The binder covered a surface of a bacterial DUF447 family protein where exposed loops and a polar strand lie alongside partly hydrophobic helices. All structures and changes in binding described here were computed by a model that assessed predicted interfaces, and none was measured.

Target sequence: MARLTAKIHEVIVTTQNADGSAHHAPMGISEVNGHFQIKPFKPSTTYDNLQRQRTCSINYTDDVRVFAGALTGHREWPASRCEKVDGLYLTDALSHSEIRIKTIDDDDPRACFHGEVIFEQQHGFFRGYNRAQSAVIEAAILVSRLSMLPEQKIRDELAYLTIGMEKTAGEREWQAWGWLMDKVKQAGIHVD

Starting 63-residue minibinder: SYEKLLQFFLNMLDFFDFTDSSKEQVKKMSEEELQKYYDEIKESDFSEYAAGAILSEMLKASQ

Co-folded model of the target and the binder:
Amino acid sequence: MARLTAKIHEVIVTTQNADGSAHHAPMGISEVNGHFQIKPFKPSTTYDNLQRQRTCSINYTDDVRVFAGALTGHREWPASRCEKVDGLYLTDALSHSEIRIKTIDDDDPRACFHGEVIFEQQHGFFRGYNRAQSAVIEAAILVSRLSMLPEQKIRDELAYLTIGMEKTAGEREWQAWGWLMDKVKQAGIHVD
Amino acid sequence: SYEKLLQFFLNMLDFFDFTDSSKEQVKKMSEEELQKYYDEIKESDFSEYAAGAILSEMLKASQ
Repeated sequence: MARLTAKIHEVIVTTQNADGSAHHAPMGISEVNGHFQIKPFKPSTTYDNLQRQRTCSINYTDDVRVFAGALTGHREWPASRCEKVDGLYLTDALSHSEIRIKTIDDDDPRACFHGEVIFEQQHGFFRGYNRAQSAVIEAAILVSRLSMLPEQKIRDELAYLTIGMEKTAGEREWQAWGWLMDKVKQAGIHVD
Repeated sequence: SYEKLLQFFLNMLDFFDFTDSSKEQVKKMSEEELQKYYDEIKESDFSEYAAGAILSEMLKASQ
């Protein structure tokens, strides 16, 4: 029996702030028949930006520092001007899609912006799966929940993720990991 | 403790892309208020949707 849930892509949605600067937000999105659903909670920066300016980009990246950075105060990443919509994209993304918002379900607590792809561009190649990139994504989820779980369970899960880090991480993955582990230390959790 | 509760909510606000204004609102909340909303998130079995919805509710209520 097939699963009923749609595949979720972990991406960076880039919107433009009122002052013209980029705002890069990690999000899980689904693509159905060439359309996207972007579902920010309210009140969020992505929600505010999309209400003001009905364009954005979806960025596909293997640089997990963008994901870890959102939780750790490292949110400034180079942005470039989109080709076909008024907006910005993550310069170092492997590829980006330029989005025009067609309709908005402005529900509480979570809006749904329905967007269509106006333009796509590939900038780099997929270089294969990397377990350290997955470990950073999973560690970011753990960091968001540090006080929810027993301390020993957090230590056990991080110890497991460290195996993938030690075997496959490059400089970017270690940098992202370090930012996340600083949060763990700030919470008073010791990880060997 | 109040410090651990506060840090939990600040991390969750970053995870869900809430505004900097939202962070300032949460910093002004009492330990009793934070504990109440934490307990609601815990009762939801830490569902991602429920956590985001409860954060949205707490920010509205604290205005």

The binder's first helix lay against target L71, S144, S147 and M148, the following loop reached target H23 and P43 to T46, and its fourth helix met the target loops bearing F41 and P109. Each candidate was made from, and compared with, the best design so far, termed the template.

## Candidate 1

F46W enlarged a loop residue resting on target M148, and G52S added a side chain where helix 4 grazed target F41. Of the two designs, the template was by far the better predicted binder. The candidate could not be placed reliably, so crowding by either larger residue remained conjecture.

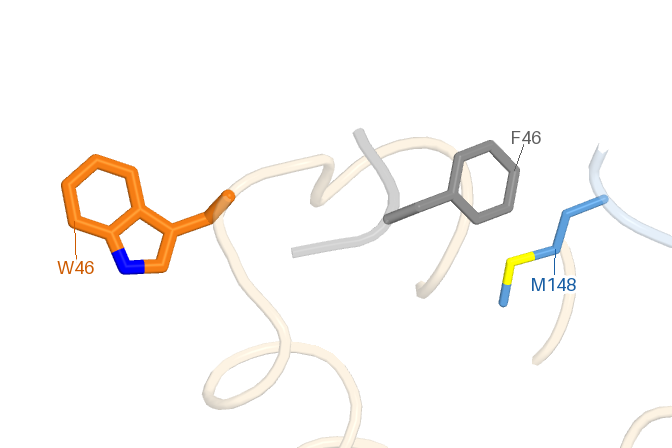
F46W overlaid on the template's pose near target M148, with the old side chain gray, the new orange and target residues blue. Dashes in these pictures mark polar contacts in a single prediction; some don't hold up in repeat predictions, and the text doesn't count them.

## Candidate 2

Q7E changed a helix 1 glutamine that brushed target K183, and K42Y a helix 3 lysine with no stable target contact. The pair appeared to leave predicted affinity higher, and both were carried forward. Binder E7 lightly touched target K183 and A187, while Y42 made no persistent contact. Attraction between glutamate and lysine may have helped, but neither change was isolated.

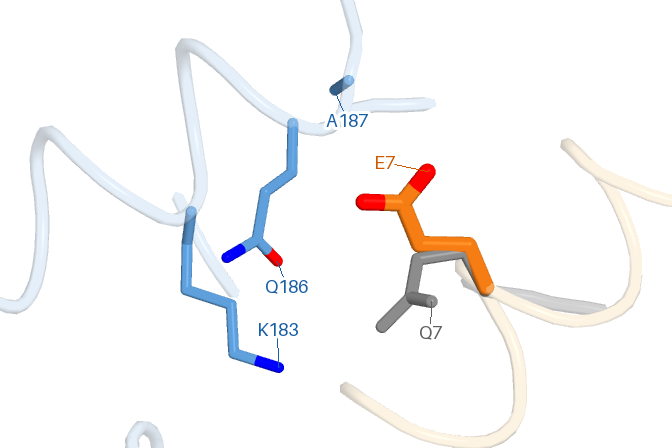
Q7E with target K183, Q186 and A187.

## Candidate 3

F18G removed a loop ring lying on target F41, K42 and P43, and F46Y added a hydroxyl beside target M148. The candidate was expected to bind far less tightly than the template. Binder Y46 hydrogen-bonded to the M148 backbone, but G18 only skimmed the target, and T19 lost its backbone bond to target P43. Lost packing and a more flexible loop probably outweighed the new contacts.

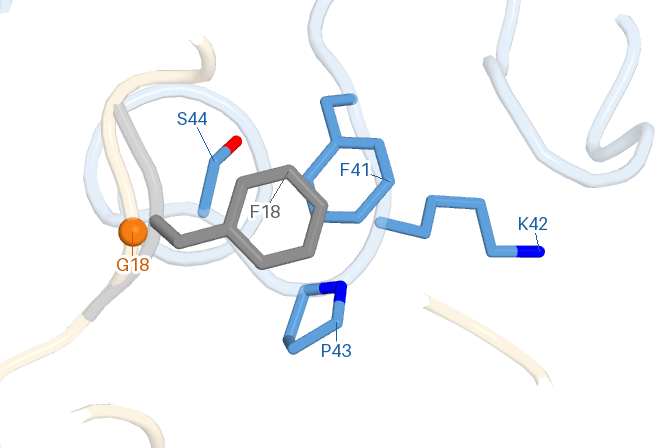
F18G with target F41, K42, P43 and S44.

## Candidate 4

F15M replaced a helix 1 ring against target S144, and Y42F altered a residue without lasting target contact. Modelled binding deteriorated sharply relative to the template. Binder M15 still met S144 and F42 remained unengaged, so the contacts did not explain the loss.

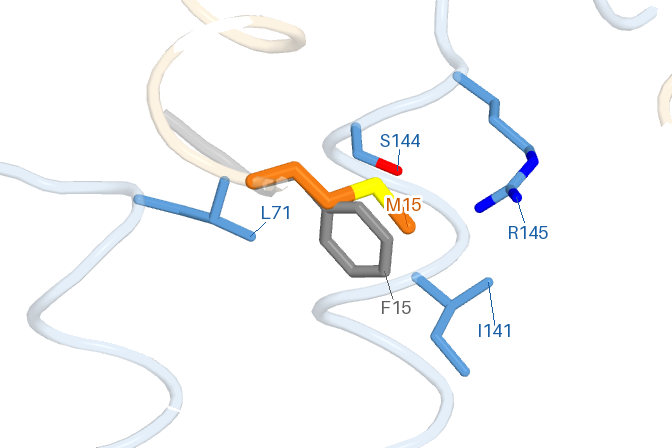
F15M with target L71, I141, S144 and R145.

## Candidate 5

D17S shortened a loop aspartate hydrogen-bonded to target H23, T45 and T46, and S56E replaced a helix 4 serine that bonded to the target K42 backbone and touched P109. Predicted binding went down steeply. No dependable pose emerged, plausibly because serine lacked the aspartate's reach and charge, or because glutamate was too long for its site.

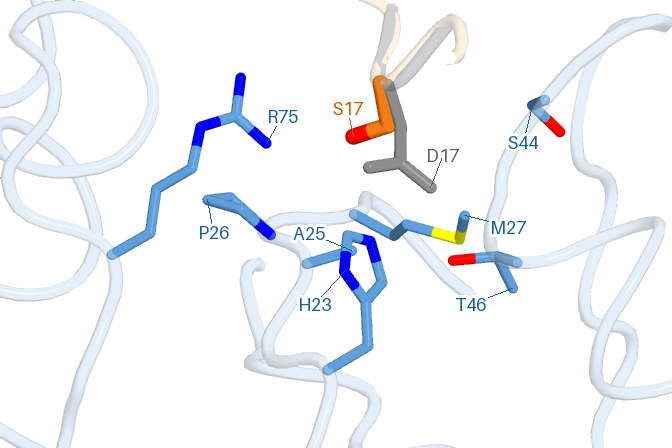
D17S overlaid on the template's pose near target H23, A25, T46 and R75.

## Candidate 6

M12R changed a helix 1 methionine resting on target S144, and E48A a helix 4 glutamate at the edge of target F41. With both present, the binder's modelled hold loosened greatly. Binder R12 hydrogen-bonded to S144 but approached target R145, suggesting charge repulsion. Binder A48 made no stable contact, and Y38 lost its packing against target M148.

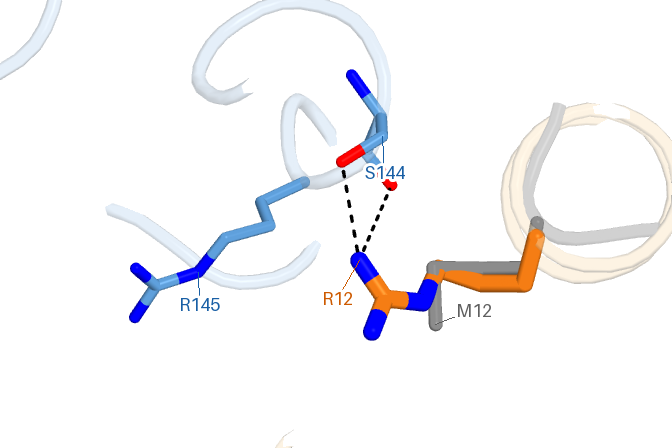
M12R with target S144 and R145.

## Candidate 7

F18Y modified the ring covering target F41, K42 and P43, and Y38K replaced a helix 3 tyrosine on target M148. Between template and candidate, the prediction strongly favored the template. Binder Y18 no longer packed against target K42, K38 shifted to target S147, and Y49 left target F41. Although binder Y42 reached M148, disturbed packing at either patch could have accounted for the loss.

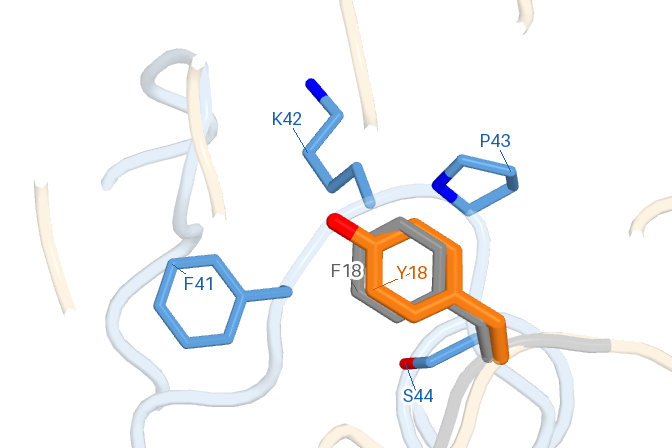
F18Y with target F41, K42, P43 and S44.

## Candidate 8

F15I replaced the ring on target S144, and E48S shortened the glutamate grazing target F41. Together they seemed to leave computed affinity much lower. Binder I15 touched target L71 and S144, S48 still grazed F41, and M12 lost S144 while contacts formed elsewhere. A branched side chain may have substituted poorly for a flat ring, though the contacts gave no clear cause.

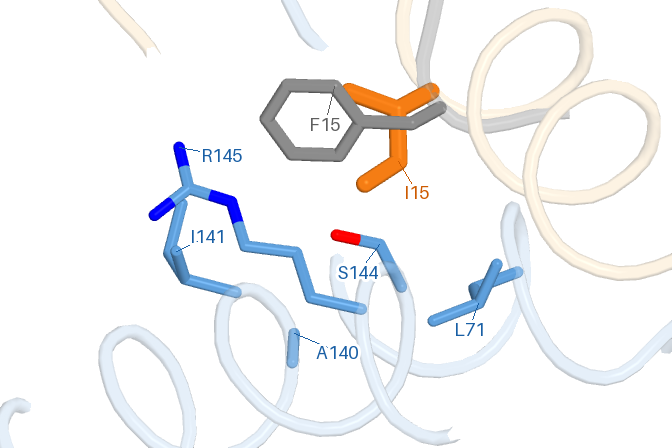
F15I with target L71, A140, I141, S144 and R145.

## Candidate 9

F15I, beside target S144, was paired with T19S, at a loop threonine that touched target S44 and bonded to the P43 backbone. This candidate was predicted to bind much more weakly than the template. Its position on the target was uncertain. Another loss without F15 suggested that the ring mattered, although it was never changed alone.

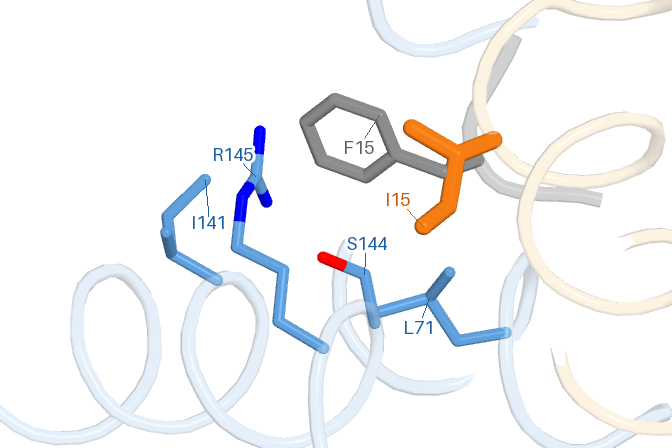
F15I with target L71, I141, S144 and R145.

## Candidate 10

D14G removed a helix 1 aspartate that lay on target L71 and formed a salt bridge with R75, while Y42K restored lysine at a position lacking stable contact. Computed binding worsened greatly against the template. Binder G14 scarcely reached L71, and T19 lost its backbone bond to target P43. The missing salt bridge and glycine's low helix propensity were likely contributors.

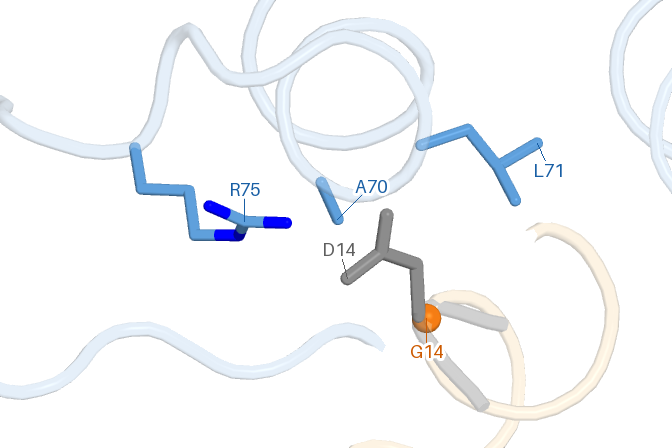
D14G with target A70, L71 and R75.

## Candidate 11

S22N enlarged a helix 2 serine brushing target P43, and Y49F removed the hydroxyl from a helix 4 tyrosine on target F41, P109 and R110. The effect on predicted binding was a large drop. No reliable complex was obtained, leaving the cause unresolved.

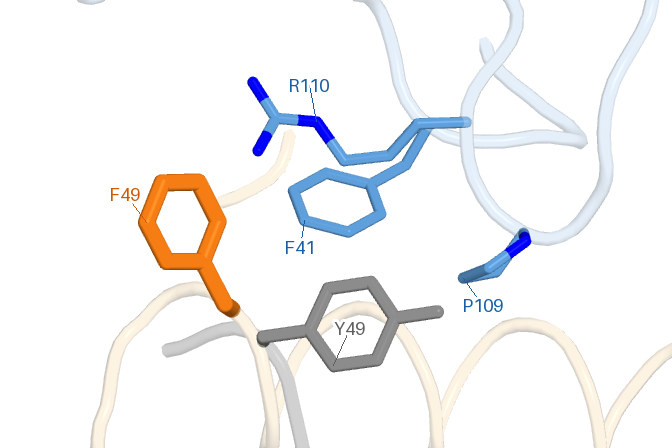
Y49F with target F41, P109 and R110.

## Candidate 12

K4R changed a helix 1 lysine whose backbone bonded to target S147, and A53F enlarged a helix 4 alanine against target P109. Given these changes, the binder's grip was expected to slacken considerably. Both contacts survived and binder R4 added a bond to the target A187 backbone, but Y49 lost target R110. The bulky F53 may have displaced this tyrosine, one helical turn away.

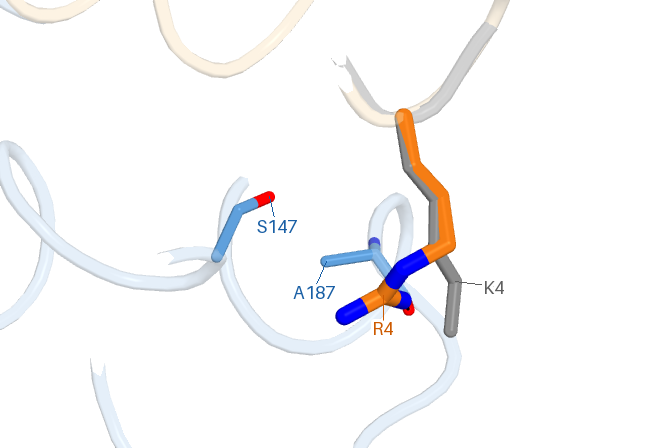
K4R with target S147 and A187.

## Candidate 13

In helix 4, E57K reversed a charge with no stable target contact, and L59Y replaced a leucine on target P43. Of candidate and template, the better predicted binder was the candidate, which became the new template. Binder Y59 kept the P43 contact and T19 gained packing there, while K57 stayed unengaged. Aromatic rings pack well on proline, a plausible explanation, although the charge reversal could also have contributed.

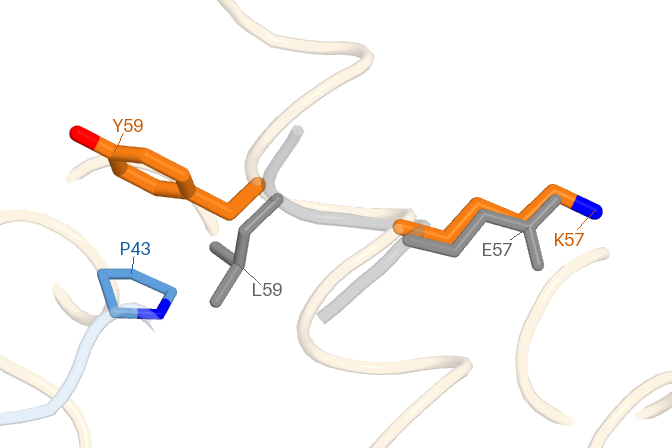
L59Y and E57K with target P43.

## Candidate 14

F46E put a charge in place of the ring on target M148, and G52M added bulk beside target F41. These changes appeared to leave modelled affinity far lower. The model found no convincing pose. A carboxylate presumably suited the methionine surface poorly, or binder M52 obstructed the approach of helix 4.

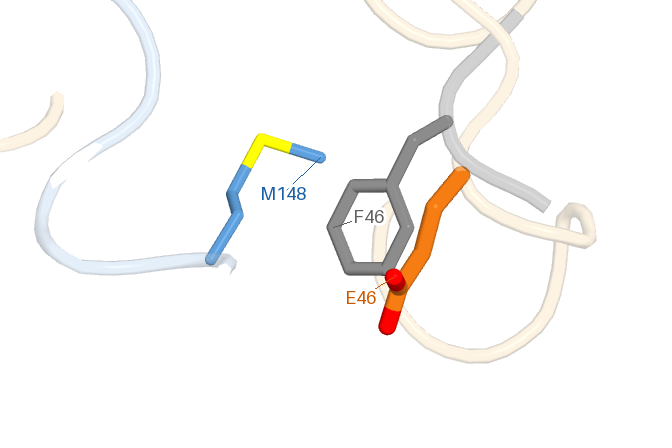
F46E with target M148.

## Candidate 15

D17G removed the aspartate bonded to target H23, T45 and T46, and Y38F took the hydroxyl from the tyrosine on target M148. Far weaker binding than the template's was expected. As with D17S, no trustworthy pose resulted, consistent with an anchoring role for the aspartate, though Y38F could not be excluded.

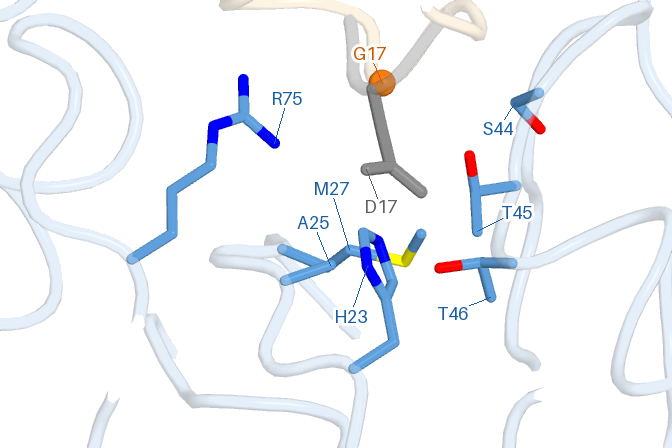
D17G overlaid on the template's pose near target H23, T45, T46 and R75.

## Candidate 16

N11I replaced a helix 1 asparagine that touched target S144 and hydrogen-bonded to K183, and K60Y replaced a helix 4 lysine salt-bridged to target D108. Predicted binding improved over the template, and both changes were retained. Binder I11 packed against target V143, Y60 against target K42 and P43, and I41 against target M148. Added nonpolar packing apparently outweighed the lost polar bonds, though each change's share was unknown.

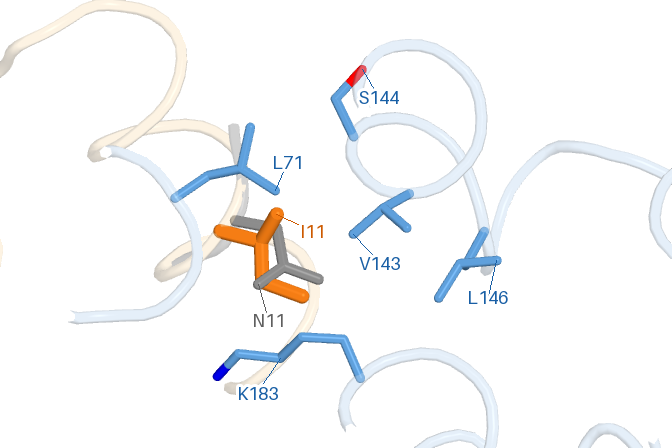
N11I with target L71, V143, S144, L146 and K183.

## Candidate 17

D14Y replaced the aspartate contacting target L71 and R75, and G52Y introduced a ring beside target F41. Binding, as computed, fell sharply. No pose could be assigned with confidence. Loss of the salt bridge and crowding at binder position 52 were both plausible causes.

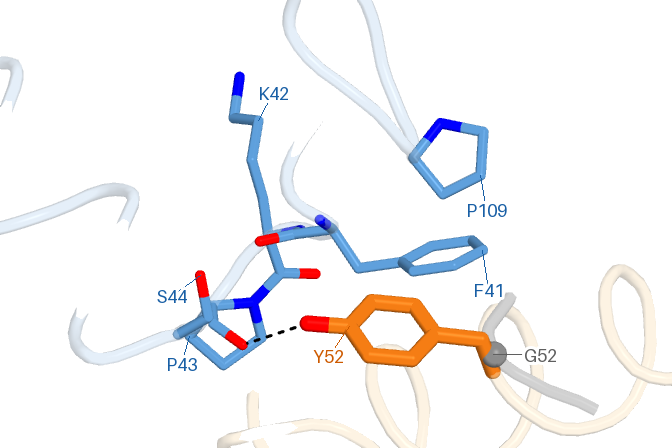
G52Y with target F41, K42, P43, S44 and P109.

## Final design and interface preferences

The best design was candidate 16, which carried Q7E, N11I, K42Y, E57K, L59Y and K60Y and was predicted to bind far better than the starting design.

Final sequence: SYEKLLEFFLIMLDFFDFTDSSKEQVKKMSEEELQKYYDEIYESDFSEYAAGAILSKMYYASQ

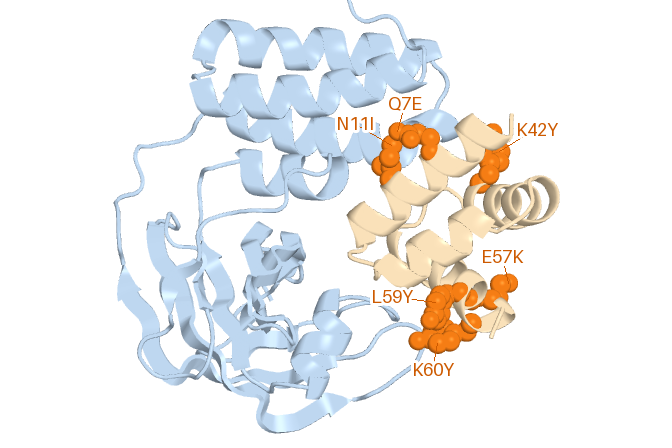
The final complex, with the target pale blue, the binder pale orange and side chains differing from the start as orange spheres.

Because changes came in pairs, preferences at single positions were inferences. The predictions favored aspartates at binder positions 14 and 17, both paired with target R75 in the final model, with D17 also hydrogen-bonded to target H23 and T46. Aromatic residues carried much of the remaining interface: binder F15 on target L71, I141 and S144; binder F8, Y38, Y42 and F46 around target M148; and binder F16, F18 and Y49 on target F41. Predicted gains accompanied an acid at position 7 near target K183, a hydrophobic residue at 11 against target V143, and tyrosines at 59 and 60 over target P43.

The predictions disfavored designs that replaced either aspartate, altered the rings at binder positions 15, 18, 38, 46 or 49, or placed a positive charge at 12 near target R145. They also favored keeping G52, A53 and S56 small, where helix 4 approached the target's loops.